Fitting a minibinder to a Chitinophaga Fe-S metabolism domain

A protein surface that mixes greasy side chains with charged ones poses a double problem: a binder has to cover the hydrophobic parts while leaving each charge either a partner or access to water. The target here, an Fe-S metabolism associated domain-containing protein from Chitinophaga, presented such a surface to a 63-residue minibinder.

Target sequence: MSINEVQDKLIEDVMHLEDEESRQQYIDNIAKSLPLMEDKYKHEHYQVQGWISDIWVRAVYIKEKVWFTAASSDKATNGLLAMFSRVLSGNHPKDIADADIYFMNEISGLFQPFLTLQWPLILRKMKSQAVAYQIQLLQAL

Starting binder: DEIEIDIDDGNEDLEDYAAILERLLARVGDGNSKARQAVKELLRRVRRMLREDDTDRRRRRRR

Here is the predicted structure of the unmutated complex.
Amino acid sequence: MSINEVQDKLIEDVMHLEDEESRQQYIDNIAKSLPLMEDKYKHEHYQVQGWISDIWVRAVYIKEKVWFTAASSDKATNGLLAMFSRVLSGNHPKDIADADIYFMNEISGLFQPFLTLQWPLILRKMKSQAVAYQIQLLQAL
Amino acid sequence: DEIEIDIDDGNEDLEDYAAILERLLARVGDGNSKARQAVKELLRRVRRMLREDDTDRRRRRRR
């Protein structure tokens, strides 16, 4: 599925949630899908700068595609990280770099307002990781 | 068996990447037009991302 198709699916899933309990269960379920980050990668290079707590995002390149893992201290943050990973993982670096992220505008009400103010920092880190590999290849020329 | 390549951006920000690409563009000679075009395209992407990030920051501060 394309980045936009995954975003549209997330929006559709949320639109069918009619009460707070269903919304919280959705967040809990999606957070469980977040790939676990090994402790050895929880250092400054993978840290999302400016976030209120310590969170980390790590990217790996496999078969021309980028895959994200992440770690945080709480379930709501894990749910947010899992949504961004689902949207962006498994895509070519240029598609991630060019992505227009609109799903958060439609579903920000699922999260505490404080978290919805900080989500662009996650996007910035993931896009930075996606272009870093391409820059490294060009520097080796 | 798939090879996993770890992407460590050294926590460089987008402004640092733009500067690296600008320097690389200055170094790429006329004799390698494919490499020169690839650097230009990536620089355009990084500059777009910087404009998007600046817009998000201004929106957050105003609200």

All structures and effects on binding came from computational prediction, not laboratory measurement. Each round changed the running best, initially the starting binder.

In round 1, the Ile5Pro/Ile7Ser/Gly10Ser substitutions reduced predicted affinity. Both isoleucines sat in the binder's opening loop, packing against target Tyr61 and Tyr133 and making backbone hydrogen bonds, while Gly10 only grazed target His45. The variant could not be placed reliably. Proline lacks a backbone NH and serine offers little hydrophobic surface, so either may have loosened the loop.

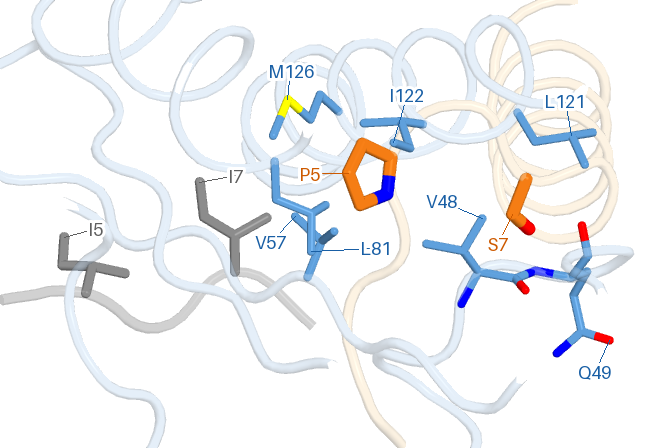
Ile7Ser and Ile5Pro overlaid on the earlier pose, with old side chains gray, new ones orange, and target residues including Val48, Val57 and Met126 blue. The close-ups each come from a single predicted structure, whose polar contacts are dashed; some don't hold up in repeat predictions, and the text doesn't count them.

After Asp6Gln in round 2, the binder was predicted to bind more loosely. This loop aspartate had formed a salt bridge with target Arg58 and a hydrogen bond with target Tyr46. Neutral glutamine cannot keep the charge pair, which may explain why no dependable arrangement emerged.

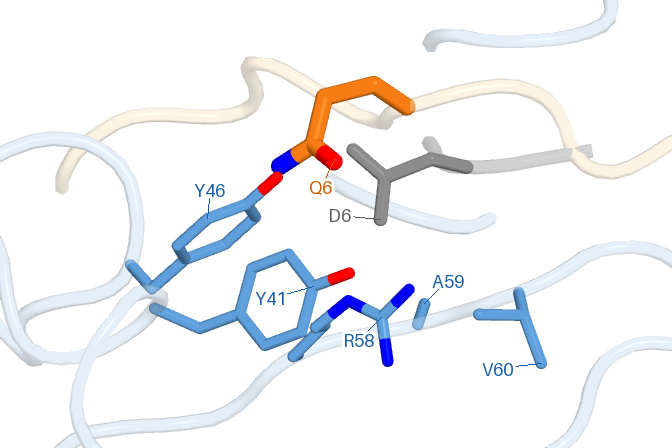
Asp6Gln overlaid on the earlier pose, with target residues including Tyr46 and Arg58.

Compared with the running best, the binder carrying Asp8Trp in round 3 showed a loss of computed affinity. Asp8, also in the loop, had hydrogen-bonded to target His45 and rested against target Tyr46. The bulky indole perhaps did not fit, though its placement was too uncertain to tell.

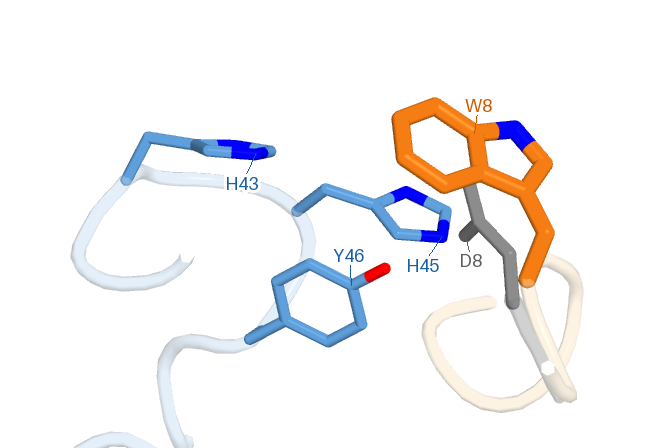
Asp8Trp with target His43, His45 and Tyr46.

The Ile5Pro/Asn11Leu variant of round 4 was modelled to bind worse. Asn11, in the binder's first helix, had hydrogen-bonded to target Lys125 and the backbone of target Glu44. Leucine's side chain can do neither, and proline again replaced a loop anchor. No convincing complex formed, and the two effects could not be separated.

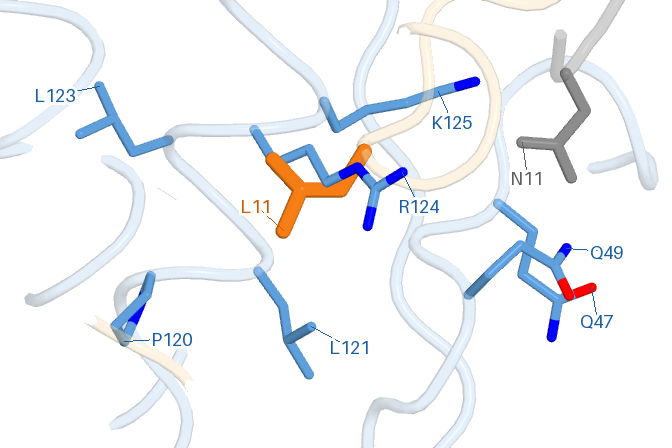
Asn11Leu overlaid on the earlier pose, with target residues including Gln49, Arg124 and Lys125.

With Val39Leu in place for round 5, the binder was expected to bind less well. Val39, in the second helix, had leaned on target Leu138, whereas the variant found no clear position. Leucine is also hydrophobic but longer, which suggests that shape mattered here.

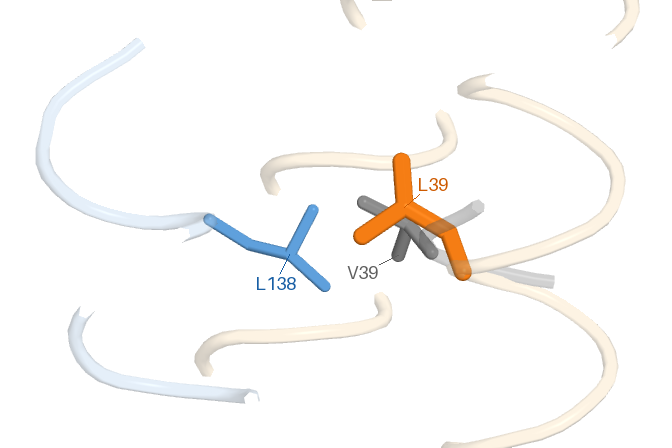
Val39Leu with target Leu138.

In round 6, the Ile5Pro/Asp6Gln/Asp53Ala substitutions enhanced predicted affinity, giving a new running best. The binder shifted on the target. Pro5 still touched target Tyr133 but lost the backbone bond to Tyr61, and Gln6 gave up target Tyr46 and Arg58 to brush Gln136. In the second helix, Ala53 packed against target Arg124, whose salt bridge passed from binder Asp53 to Asp56, and binder Arg60 reached target Leu121.

Both loop substitutions had appeared in losing variants. Here the binder seemingly traded loop contacts for helical ones, but Asp53Ala was never tried alone, so the credit belongs to the combination.

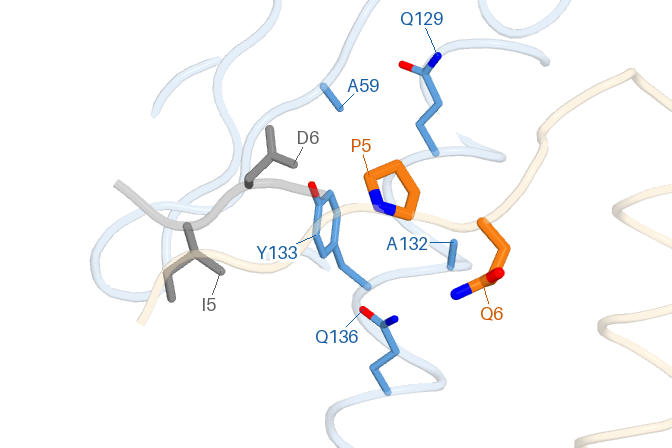
Asp6Gln and Ile5Pro, the old binder overlaid on the new pose, with target residues including Tyr133 and Gln136.

After Ala38Val in round 7, the binder was predicted to bind far more loosely. Ala38, in the second helix, had just skimmed target Leu138, and the variant could not be positioned with confidence. Branched valine is bulkier and less comfortable in a helix, and either property might have hurt.

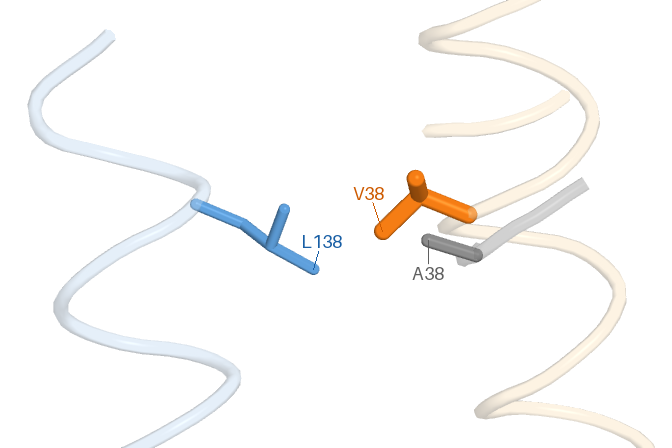
Ala38Val with target Leu138.

Against the running best, the binder carrying Glu41His in round 8 showed a gain in computed affinity, and the substitution was kept. Glu41, in the second helix, had no lasting partner, but histidine lay against target Asp98 and hydrogen-bonded to it. Replacing a negative charge with a hydrogen bond donor probably suited this acidic spot. Binder Ile7 and Val46 also picked up target Gln136 and Val131, respectively.

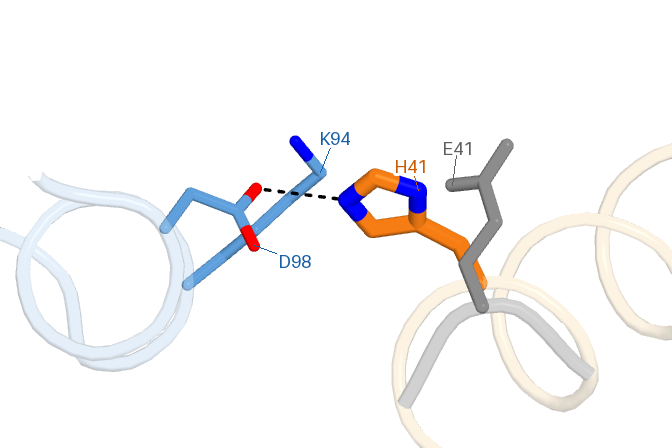
Glu41His with target Lys94 and Asp98.

The Ala35Lys/Thr55Ala variant of round 9 was modelled to bind better and became the running best. Both positions lay in the second helix. Ala35 had hardly reached target Leu141, whereas the long lysine packed against it and hydrogen-bonded to its backbone. Position 55 made no steady contact before or after, so lysine seems the likelier contributor, though it was not isolated. A few contacts lapsed, including binder Leu24 with target Gln139.

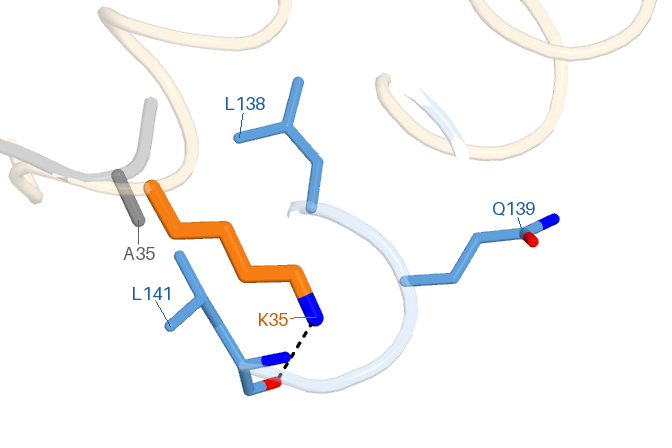
Ala35Lys with target Leu138, Gln139 and Leu141.

With Asp1Val/Glu2Lys/Ala38Val in round 10, the binder was expected to bind much worse. The two loop positions held no stable contact in either form. Val38 now pressed on target Leu138, while binder Leu42 lost its hold on that residue. Together with round 7, this suggests that valine disturbed the packing around it.

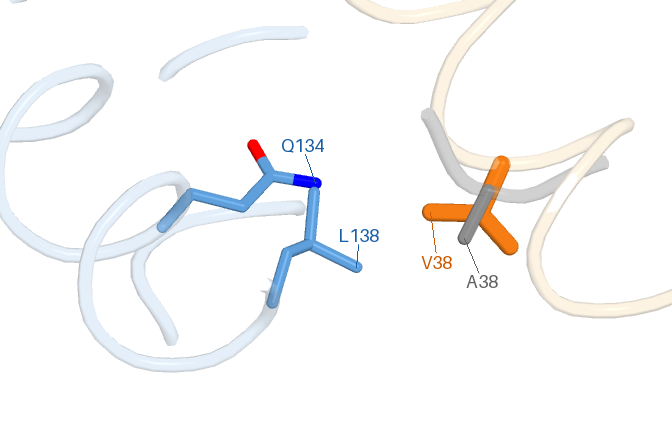
Ala38Val with target Gln134 and Leu138.

In round 11, the Asp9Leu substitution reduced predicted affinity. By then, loop residue Asp9 had no consistent target partner. Leucine packed against target Gln129 and Ala132 and made a backbone hydrogen bond to target His45. These added contacts do not explain the loss.

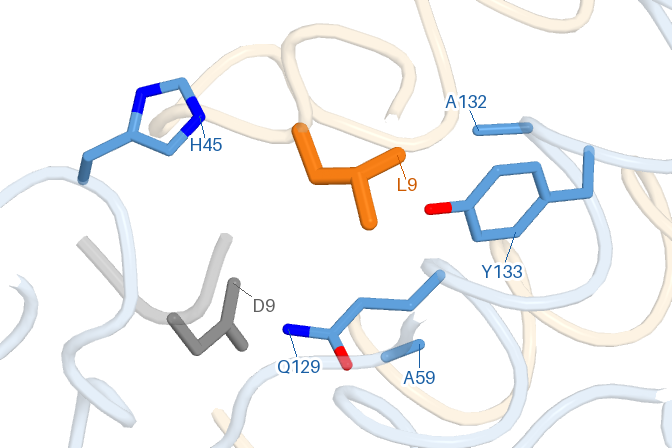
Asp9Leu, the old binder overlaid on the new pose, with target residues including His45, Gln129 and Ala132.

After Val39Thr/Val46Arg/Glu52His in round 12, the binder was predicted to bind far more weakly. The two second-helix valines had covered target Leu138 and Val131, while Glu52 only brushed target Arg124. No reliable complex emerged. Putting a hydroxyl and a large charged group against hydrophobic partners was a plausible cause.

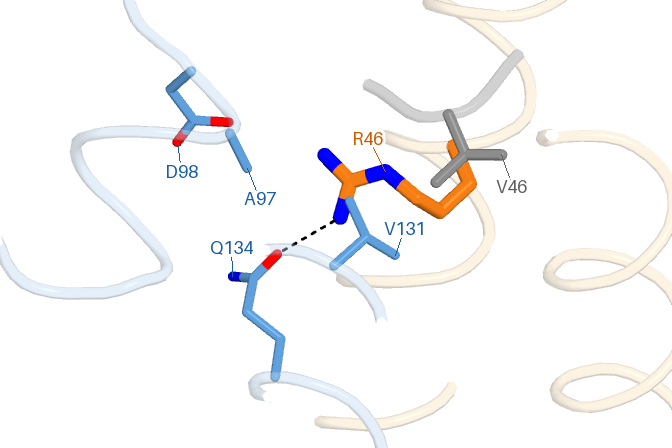
Val46Arg with target Ala97, Asp98, Val131 and Gln134.

Relative to the running best, the binder carrying Gly29Pro/Arg45Ile in round 13 showed essentially no change in computed affinity and was not kept. Loop position 29 stayed unengaged. In the second helix, isoleucine preserved the packing against target Ala97 and Asp98 but lost arginine's hydrogen bonds and its salt bridge to Asp98. It also removed a positive charge near target Lys127, so cost and relief may have cancelled.

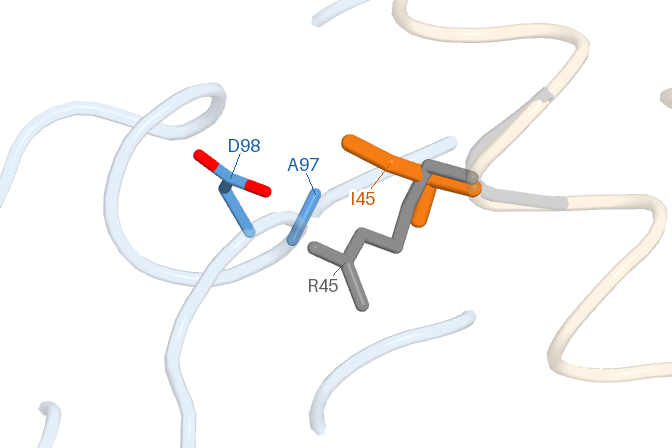
Arg45Ile with target Ala97 and Asp98.

The Asp9Ile/Ile20Lys variant of round 14 was modelled to bind worse. Ile9 gained contacts with target Gln129, Ala132 and Tyr133, while Lys20, in the first helix, lost isoleucine's light touch on target Ile135 and Gln139. Binder Leu42 and Val46 came off target Leu138 and Val131, so the loop's gain may have come at the second helix's expense.

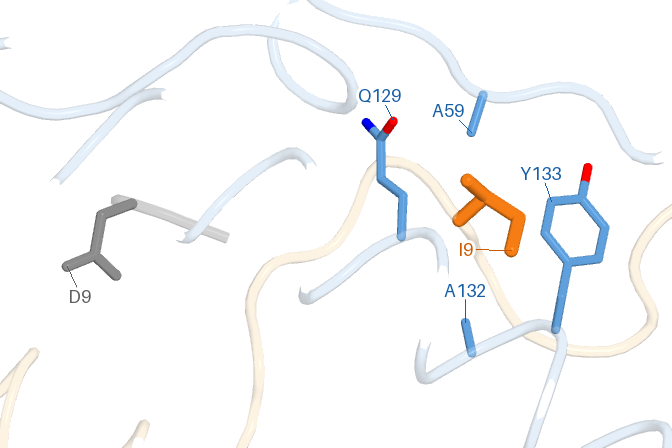
Asp9Ile, the old binder overlaid on the new pose, with target residues including Gln129, Ala132 and Tyr133.

With Asp9Phe/His41Arg in round 15, the binder was expected to bind less tightly. Phe9 settled against target Tyr46, Gln129, Ala132 and Tyr133. Arg41 replaced histidine's hydrogen bond to target Asp98 with a salt bridge, but sat near the like charge of target Lys94. Binder Val39 and Leu42 lost target Leu138, and binder Val46 lost target Val131, which perhaps outweighed the gains.

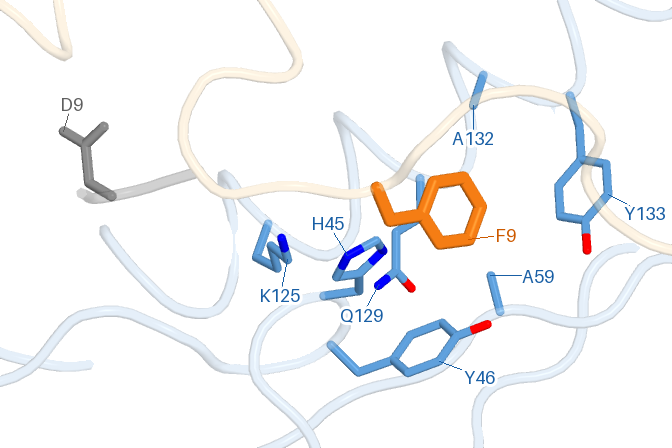
Asp9Phe, the old binder overlaid on the new pose, with target residues including Tyr46, Gln129 and Tyr133.

In round 16, the Tyr17Met/Glu52Gly/Arg63Pro substitutions sharply reduced predicted affinity. In the first helix, Met17 kept tyrosine's target partners, Ser128, Val131, Ala132 and Ile135. Position 52 still only grazed target Arg124, the terminal Pro63 lost arginine's contact with target Leu117, and the binder shifted. Losing the aromatic ring or putting flexible glycine in the second helix could also have contributed.

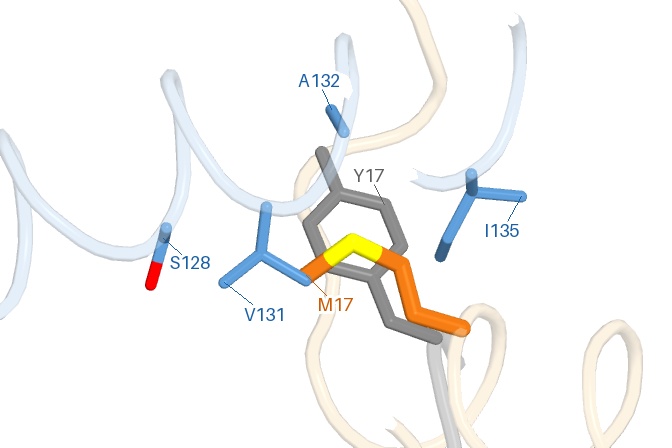
Tyr17Met with target Ser128, Val131, Ala132 and Ile135.

The best design overall came from round 9. It carried Ile5Pro/Asp6Gln/Ala35Lys/Glu41His/Asp53Ala/Thr55Ala and was predicted to bind far better than the start, with a confidently modelled interface.

Final binder: DEIEPQIDDGNEDLEDYAAILERLLARVGDGNSKKRQAVKHLLRRVRRMLREADADRRRRRRR

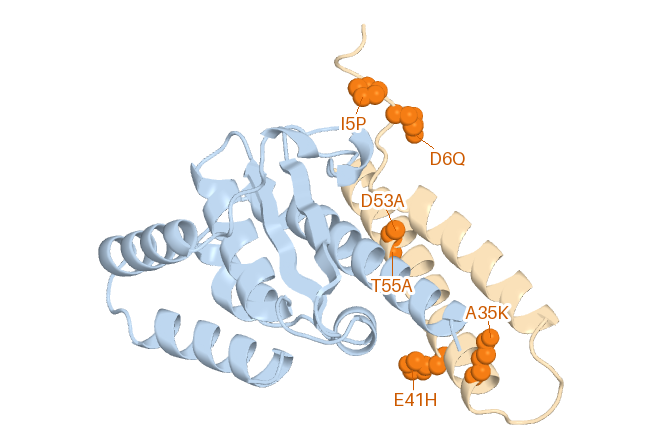
The final complex, with the target pale blue, the binder pale orange and side chains that differ from the start as orange spheres.

For this target, the predictions favored two helices covering the hydrophobic strip of target Val131, Ile135 and Leu138. Binder Tyr17, Leu21, Leu24, Val39, Leu42 and Val46 supplied that aromatic and aliphatic cover, and Leu14 extended it to target Arg124 and Ser128. Around the rim, the favored design paired a long hydrogen bond donor, Lys35, with target Leu141, His41 with target Asp98, and small Ala53 and acidic Asp56 with target Arg124. Binder position 45 appeared to accept either arginine or isoleucine.

The predictions disfavored valine at binder position 38, leucine at 39, and a variant with polar residues at 39 and 46. Every variant with a large hydrophobic residue at position 9 also lost ground despite its new contacts, so extra contacts alone were no guarantee of better predicted binding.